The target is a Lacal_2735 family protein from Nonlabens dokdonensis.

Target sequence: MLTMQKNPDTFHTDLTQLERLEKRYCSLMKQSFEAALKDRDYSDALNDKALEIKEDIDLIRSKICSD

Starting antibody Fv, numbered sequentially along each chain: VH: EVQLQQSGPELVKPGASVKISCKASGYNINDHAMNWVKQSHGKNLEWIGLIIPDADATRYNQKFKGKATLTVDKSSRTAYMELLSLTSEDSAVYYCARTDIDESKFDVWGAGTTVTVSS VL: DIQMTQTTSSLSASLGDRVTISCRASQDISNRLHWYQQKPDGTVNLLIFYASKLHSGVPSRFSGSGSGTDYSLTISNLEQEDIATYFCQQDYSPPRTFGGGTKLEIK

This is the structural model for those sequences.
């Protein structure tokens, strides 16, 4: 559970964004894994996007958890 | 409200190309794949392929490679399908349909675009 | 490719009836099976996903069942608005494939 500094508008927006990105990350990773043997280029494109999303997730988590 | 608005009917000559559109509204297009489905003779449904806008990734049914090309314009939230070298076999209703975030079920469909190829 | 078979192409029933539409996959698809309703005007709606889960806003008289290769869509208490063609679709293995459809008519 997040225990962060109080900024109601930014905090709730960040939590909503985090939840969305985490769902997207998991979905893309699952799809990438399922495609890996039969459609490698597609699998790689999904994996690359998932890694990009992971960086965004990490940034938001760092922001929420700072201080 | 999630909506997919498809372009109007097309009457085209054999050998020509046609590009039909599907404008998405009411959701973040970067969270969902856009799919295209062909319906022949008012019955047979065939999946053509999909495009994932945020990953810039396409996947095609092998049957439609070389026939269909899928693109998206993110700024206008519009997906496109181009059909090449049209024959009478390409006469059909073409649907766009979005999959949910896990690329499984087609939870929203467009109204369909009728393409008629006539000599 | 996984073939999806709906052996009944057309089905007639009376208002208030309970009807069952069958769909068979050429291999085990692990409940990756969805049902769609296509109205006479061409409108397509998702009814059931993952074999048995009811899509939001769909009347509870629709239900799905089955596993492995054999799946069914049941419509209880048939209503006039249920006149449509019903399609099953698998997403277990690309390409996604559809059954041939079952056209439901009211006597």
């Amino acid at each position: 559970m997040l225990t962060m500094q109080k900024n109601p508008d930014t905090f709730h927006t960040d939590l909503t964004q985090l939840e969305r990105l985490e769902k997207r990350y998991c979905s893309l990773m699952k799809q990438s894994f399922e495609a890996a043997l039969k459609d490698r280029d597609y699998s790689d494109a999904l994996n690359d996007k998932a890694l990009e999303i992971k960086e965004d997730i990490d940034l938001i988590r760092s922001k929420i958890c700072s201080d | 409200e999630v909506q997919l608005q498809q372009s109007g009917p097309e009457l085209v000559k054999p050998g020509a190309s046609v590009k039909i559109s599907c404008k998405a509204s009411g959701y973040n297009i970067n969270d969902h794949a856009m799919n295209w489905v062909k319906q022949s003779h008012g019955k047979n449904l065939e999946w053509i392929g999909l495009i994932i806008p945020d990953a810039d990734a396409t996947r095609y049914n092998q049957k439609f490679k070389g026939k269909a090309t899928l693109t998206v314009d993110k700024s206008s939230r519009t997906a496109y399908m181009e059909l090449l070298s049209l024959t009478s076999e390409d006469s059909a209703v073409y649907y766009c349909a979005r999959t949910d975030i896990d690329e499984s079920k087609f939870d929203v469909w467009g109204a369909g675009t009728t393409v008629t190829v006539s000599s | 490719d996984i073939q999806m078979t709906q052996t009944t192409s057309s089905l007639s029933a009376s208002l208030g009836d309970r009807v069952t539409i069958s769909c068979r996959a050429s291999q085990d698809i692990s409940n990756r099976l969805h049902w769609y309703q296509q109205k006479p005007d061409g409108t397509v709606n998702l009814l059931i996903f993952y074999a048995s889960k009811l899509h939001s806003g769909v009347p509870s008289r629709f239900s799905g069942s089955g596993s492995g290769t054999d799946y069914s869509l049941t419509i209880s208490n048939l209503e006039q608005e249920d006149i449509a063609t019903y399609f099953c679709q698998q997403d277990y293995s690309p390409p996604r494939t559809f059954g041939g459809g079952t056209k439901l008519e009211i006597k």

All structures and effects on binding described here are computed predictions, plausible estimates that have not been measured.

## Mutant 1: heavy T58I

Heavy T58, in CDR-H2, only grazes target Y42. If the binder is given T58I, it is predicted to bind about as well as before, so the starting sequence remains the working design. Isoleucine also just brushes Y42, suggesting that this position is too peripheral to use the added hydrophobic surface. Heavy A57 gains contact with target L46, while heavy D31 loses its packing against target R20.

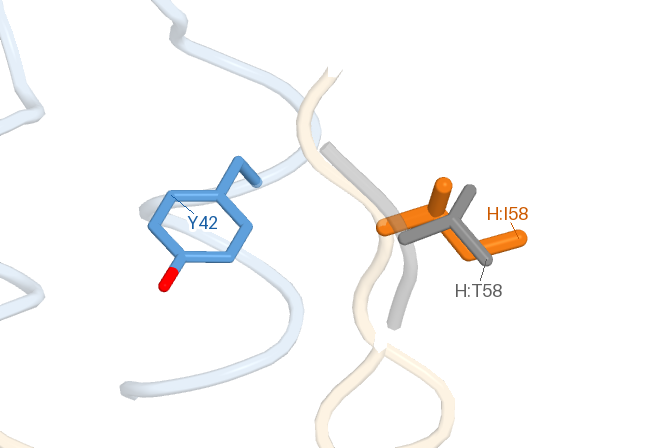
Heavy T58I beside target Y42, with the old side chain in gray, the new one in orange and target residues in blue. Only one of the repeated predictions is pictured each time, with dashes for its possible hydrogen bonds; some don't hold up in repeat predictions, and the text doesn't count them.

## Mutant 2: heavy D54L

Heavy D54, in CDR-H2, forms a salt bridge with target R24 and lies against target K49. With D54L, the predicted association deteriorates sharply, and the mutation is dropped. No reliable complex emerges. Leucine is close to aspartate in size but uncharged, so the likely cost is that R24 loses its only salt bridge to this binder.

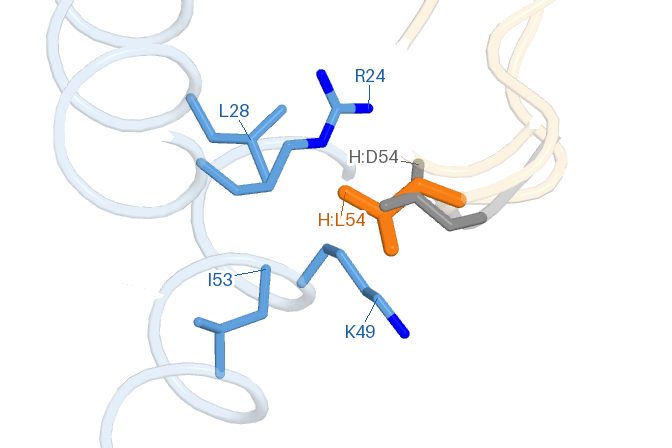
Heavy D54L laid onto the earlier design's pose, with target R24, L28, K49 and I53.

## Mutant 3: heavy D54Y

Tyrosine now replaces the same aspartate, the partner of target R24 and K49. The binder is modified through D54Y, and its predicted affinity falls steeply. The mutant has no dependable placement and is set aside. An aromatic ring can stack against arginine but cannot balance its charge, and its bulk may also crowd the site.

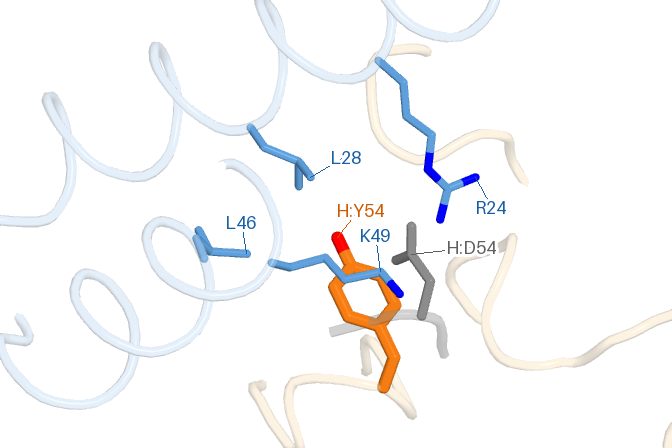
Heavy D54Y with target R24, L28, L46 and K49.

## Mutant 4: heavy I52Y

Heavy I52, in CDR-H2, rests against target Y42. Given I52Y, the binder is expected to bind far more weakly, so isoleucine stays. The modelled binding mode becomes uncertain. Heavy L50, A57 and R59 already gather around Y42, and there may be no room among them for a second ring.

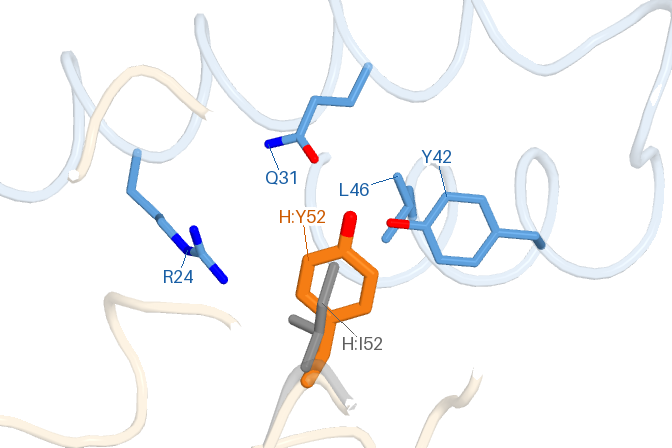
Heavy I52Y laid onto the earlier design's pose, with target R24, Q31, Y42 and L46.

## Mutant 5: heavy N30Y, D31W and T58K

In CDR-H1, heavy N30 and D31 both make backbone hydrogen bonds to target R24, and D31 also packs and forms a salt bridge with target R20. Heavy T58 grazes target Y42. With N30Y, D31W and T58K, the modelled association weakens, and none is kept.

Heavy Y30 retains the hydrogen bond and leans on R24, W31 covers target R20, L21 and R24, and K58 hardly reaches Y42. The added packing may not repay the lost salt bridge, although the three effects cannot be separated.

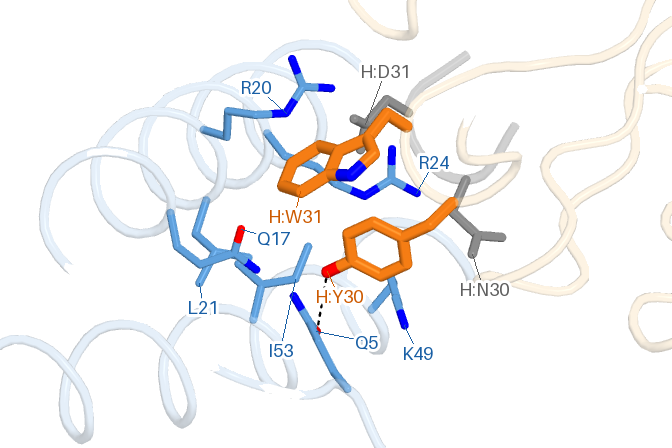
Heavy D31W and N30Y near target R20, L21 and R24.

## Mutant 6: heavy D54G

Glycine removes the heavy D54 side chain that meets target R24 and K49. Once the binder is modified through D54G, its predicted affinity drops greatly, and the working design is unchanged. No credible pose is found. Glycine cannot crowd the site, so the missing charge is the simplest explanation shared by the three substitutions, though added loop flexibility could contribute here.

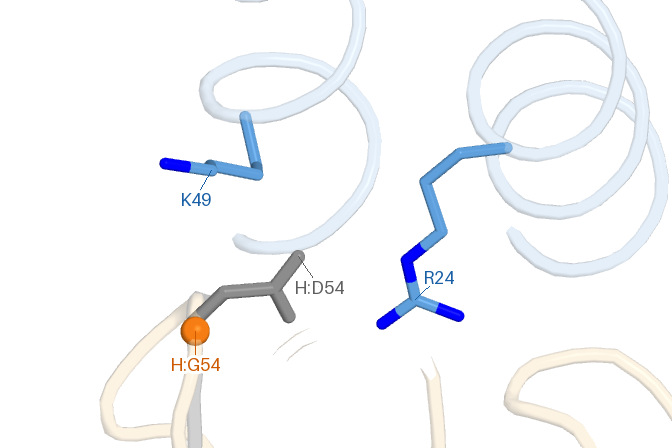
Heavy D54G laid onto the earlier design's pose, with target R24 and K49.

## Mutant 7: heavy N28D

Heavy N28, in CDR-H1, makes only marginal contact with target R20. If the binder is given N28D, it is predicted to bind better, and this mutant becomes the working design. Heavy D28 forms salt bridges with both target R20 and R24, although heavy D31 no longer packs against R20. Aspartate has nearly the shape of asparagine, so the gain probably comes from placing a negative charge beside two arginines one helical turn apart.

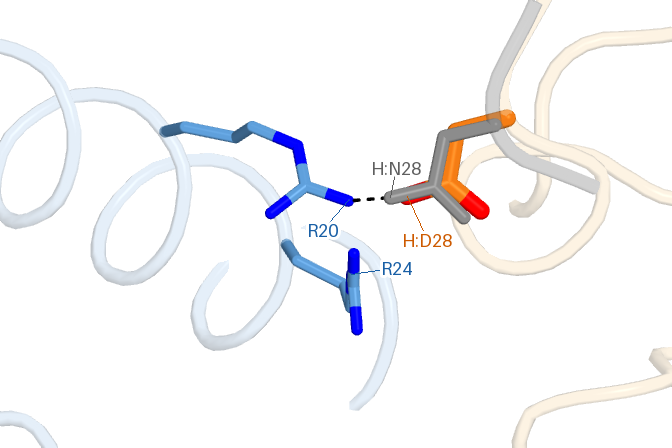
Heavy N28D with target R20 and R24.

## Mutant 8: heavy D28G

The newly placed heavy D28 pairs with target R20 and R24. With D28G, the predicted association deteriorates, so aspartate is retained. Glycine makes no lasting contact with the target. CDR-H2 also loosens, as heavy I52 and A55 leave target L46 and heavy D54 stops packing against R24. The two salt bridges may therefore help seat the neighboring loop as well.

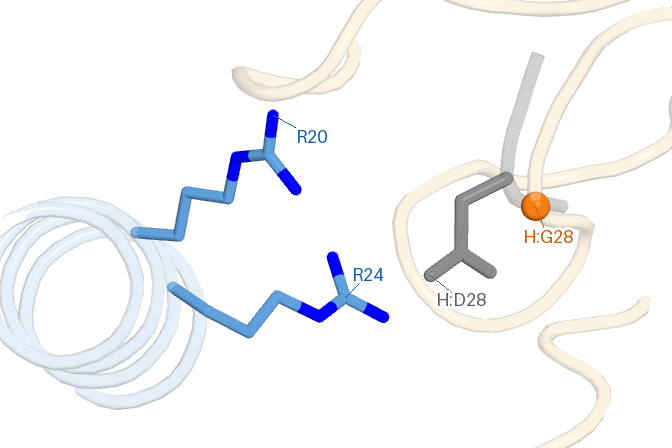
Heavy D28G with target R20 and R24.

## Mutant 9: heavy D31S, L50V and I101F

In the working design, heavy D31 forms salt bridges with target R20 and R24, heavy L50 lies against target Y42, and heavy I101, in CDR-H3, rests on target S27 and L28. The binder is modified through D31S, L50V and I101F, and its computed affinity falls. All three are discarded.

Heavy S31 only skims R24, V50 scarcely reaches Y42, and F101 brushes target R20, K23 and S27. Heavy D28 loses both salt bridges, and light R32 comes close to the like-charged target K30. The binder appears to have shifted, but no single mutation can be blamed.

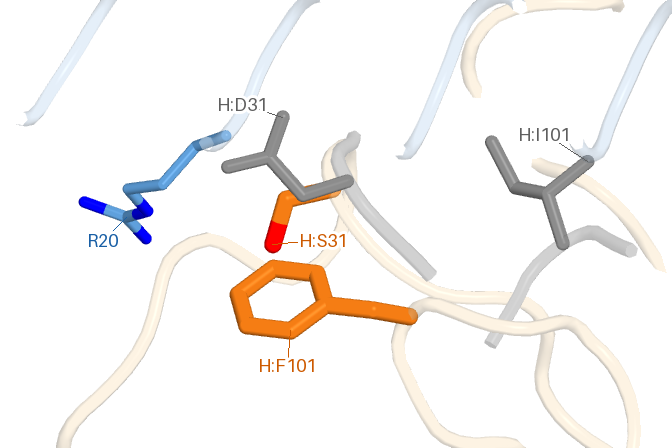
Heavy I101F and D31S with target R20, the old binder laid onto the new pose.

## Mutant 10: heavy L50E, R59H and I101L

Heavy L50 and R59 both pack against target Y42, R59 forms a salt bridge with target D39, and heavy I101 contacts target S27 and L28. Given L50E, R59H and I101L, the binder is expected to bind much worse, and the set is rejected. The complex cannot be modelled with confidence. Burying a glutamate against the Y42 ring is a plausible cause, though it is not tested alone.

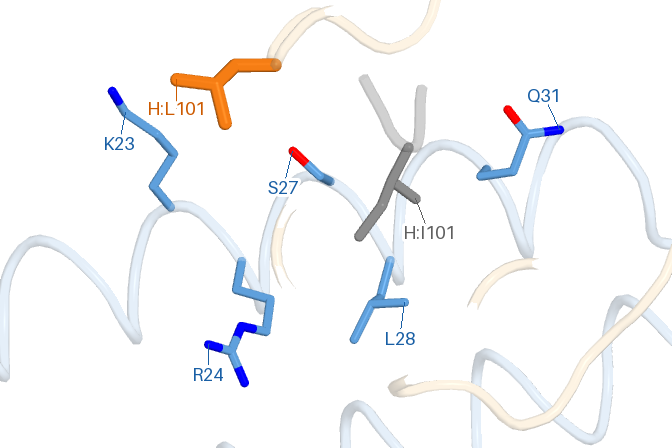
Heavy I101L laid onto the earlier design's pose, with target K23, R24, S27, L28 and Q31.

## Mutant 11: heavy I101V

Heavy I101 sits against target S27 and L28, and valine shortens it by one carbon. With I101V, the association is predicted to weaken, so the mutation is not kept. Heavy V101 instead touches target K23 and makes a backbone hydrogen bond to S27. Heavy E103 gains a salt bridge to target R24, but heavy D28 and D31 lose theirs, and light R32 again approaches target K30. The smaller side chain may let the binder slip into a less favorable position.

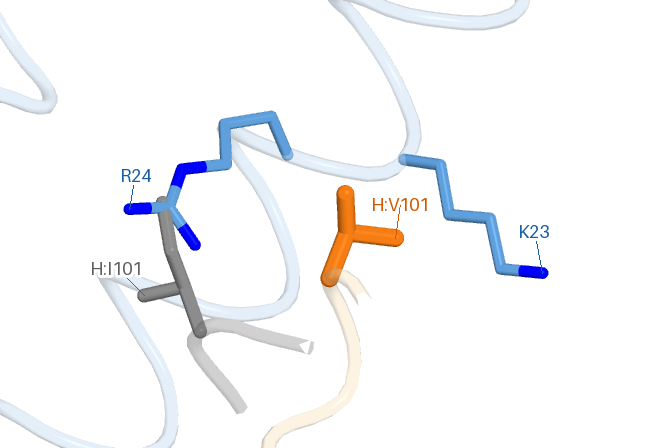
Heavy I101V with target K23 and R24, the old binder laid onto the new pose.

## Mutant 12: heavy N30R, D31L and A57W

Heavy N30 now has little contact with target R24, heavy D31 pairs with target R20 and R24, and heavy A57 lies against target Y42. When the binder is modified through N30R, D31L and A57W, its predicted affinity plunges, and the working design stands. No trustworthy pose results. The set removes an acid and adds a base beside two target arginines, while putting a large ring where alanine fits. Any of these could be responsible.

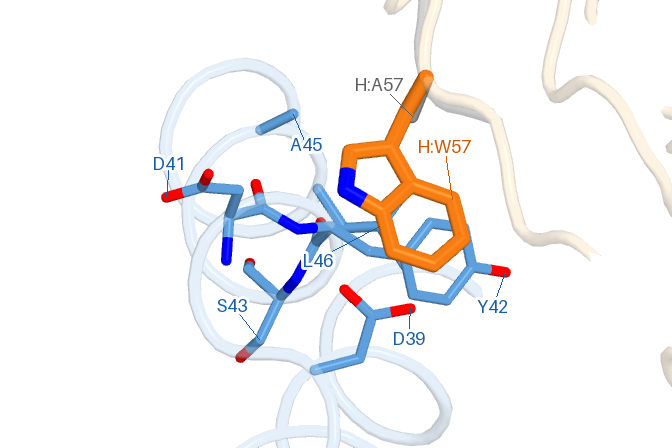
Heavy A57W laid onto the earlier design's pose, with target D39, Y42, A45 and L46.

## Mutant 13: heavy D54L, T58I and I101L

Heavy D54 here packs and forms salt bridges with both target R24 and K49. Heavy T58 grazes target Y42, and heavy I101 contacts target S27 and L28. If the binder is given D54L, T58I and I101L, it is predicted to bind better, and all three enter the working design.

Heavy L54 nestles among target L28, I53 and the aliphatic stems of R24 and K49. Heavy I58 remains peripheral, and L101 lies against R24 and S27. Heavy D102 and E103 gain contacts with target Q31, and heavy A57 replaces I52 against target L46.

D54L alone was strongly unfavorable in the starting design. A likely difference is that heavy D28 and D31 now balance the charge of R24, freeing position 54 to use the hydrophobic patch. The accompanying mutations may also contribute, so leucine 54 cannot take sole credit.

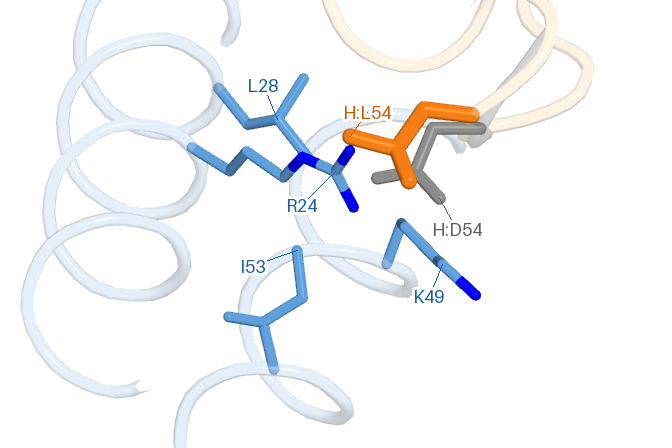
Heavy D54L with target R24, L28, K49 and I53.

## Mutant 14: heavy L54W

Heavy L54 occupies the patch formed by target R24, L28, K49 and I53. With L54W, the predicted association deteriorates severely, and leucine stays. The mutant has no well-defined placement on the target. Since no charge is lost, the indole is probably too large for the site, which suggests that bulk also counted against tyrosine.

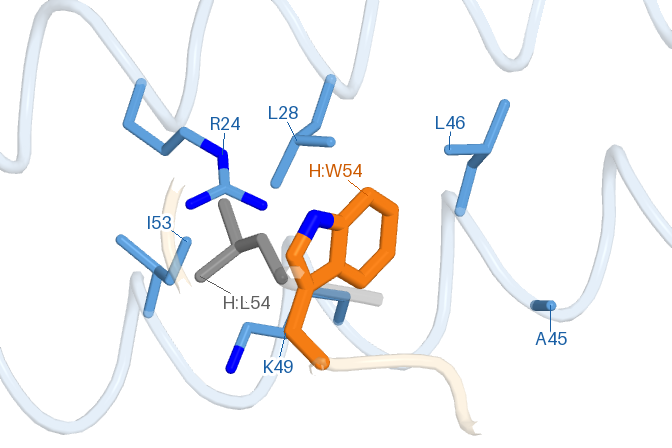
Heavy L54W with target R24, L28, L46, K49 and I53.

## Mutant 15: light S93D

Light S93, in CDR-L3, lies just within reach of target K38. The binder is modified through S93D, and its predicted affinity rises, so the mutation joins the working design. Light D93 forms a salt bridge with K38. As with heavy N28D, the likely benefit comes from turning a marginal neutral contact into a charge pair with little added bulk.

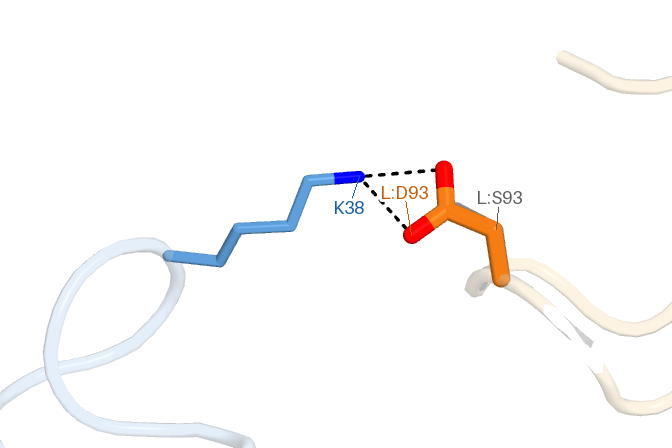
Light S93D with target K38.

## Mutant 16: heavy A55W

Heavy A55, in CDR-H2, fits against target L46 and K49. Given A55W, the binder is expected to bind far worse, so alanine is retained. No convincing complex is obtained. A methyl group already reaches the target helix here, and tryptophan presumably forces the two surfaces apart.

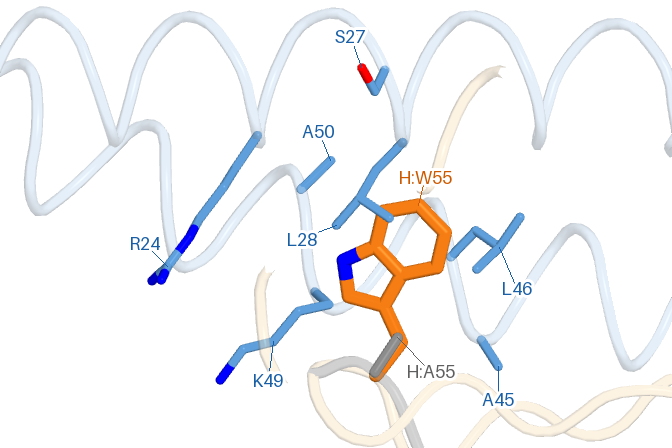
Heavy A55W laid onto the earlier design's pose, with target L28, A45, L46 and K49.

## Mutant 17: heavy R59Q

Heavy R59 forms a salt bridge with target D39 and lies along target Y42. With R59Q, the predicted association seems to hold, and the working design stays as it is. Glutamine keeps the Y42 contact but not the salt bridge. Heavy D31 loses its bridge to target R20, heavy E103 loses its hydrogen bond to Y42 and its packing against target Q31, and heavy D102 settles against target S27. These contacts do not explain why the losses cost so little.

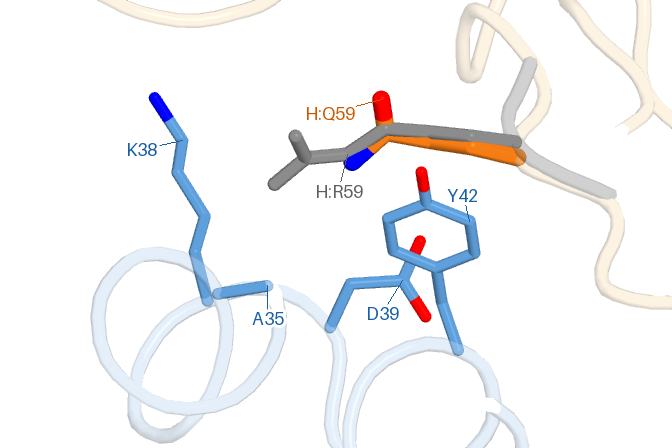
Heavy R59Q with target A35, K38, D39 and Y42.

## Mutant 18: heavy R59S

Serine now replaces the arginine that meets target D39 and Y42. After modification through R59S, the binder's predicted affinity holds roughly steady, and arginine is left in place. Heavy S59 hydrogen-bonds to D39 and still touches Y42, while heavy D31 again loses its bridge to target R20. Both substitutions suggest that the salt bridge to D39, a loop residue, contributes little.

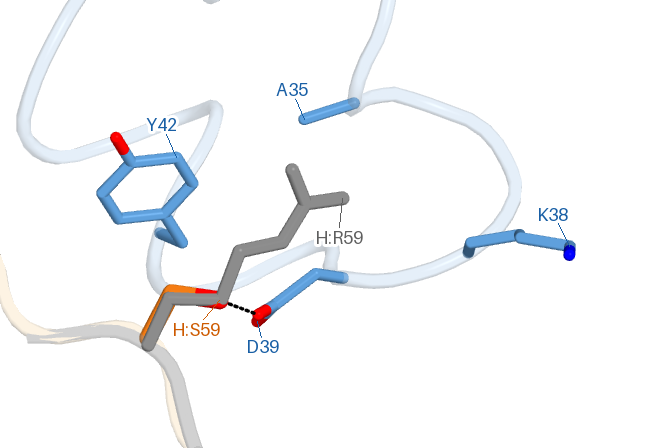
Heavy R59S with target A35, K38, D39 and Y42.

## Final design and target preferences

The best design overall is mutant 15, which carries heavy N28D, D54L, T58I and I101L together with light S93D. It has a confidently modelled interface and is predicted to bind far better than the starting antibody.

Final sequence: VH: EVQLQQSGPELVKPGASVKISCKASGYDINDHAMNWVKQSHGKNLEWIGLIIPLADAIRYNQKFKGKATLTVDKSSRTAYMELLSLTSEDSAVYYCARTDLDESKFDVWGAGTTVTVSS VL: DIQMTQTTSSLSASLGDRVTISCRASQDISNRLHWYQQKPDGTVNLLIFYASKLHSGVPSRFSGSGSGTDYSLTISNLEQEDIATYFCQQDYDPPRTFGGGTKLEIK

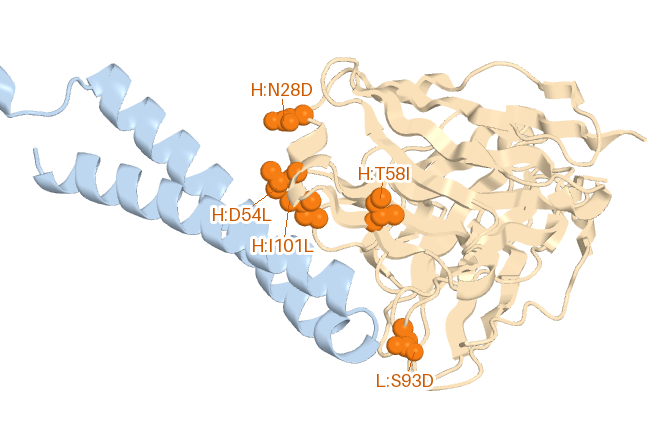
The whole final complex, with the target in pale blue, the binder in pale orange and side chains that differ from the start as orange spheres.

The predictions favor acidic side chains opposite the target's basic residues: aspartates at heavy 28 and 31 for target R20 and R24, and at light 93 for target K38. Between these charge pairs, they favor compact hydrophobic packing. Heavy L50, I52 and A57 surround target Y42, and heavy A55 fits against target L46 and K49. Leucine suits heavy 54, beside target L28 and I53, but only in a design where other acids pair with R24.

In CDR-H3, the favored designs place isoleucine or leucine at heavy 101 against target S27, while heavy D102 and E103 supply hydrogen bonds to target S27, Q31 and Y42. Heavy 58 tolerates threonine or isoleucine, and heavy 59 does not need a positive charge.

The predictions argue against leaving target R24 without an acidic partner, shortening heavy 101 to valine, or placing large aromatic side chains at heavy 52, 54 or 55.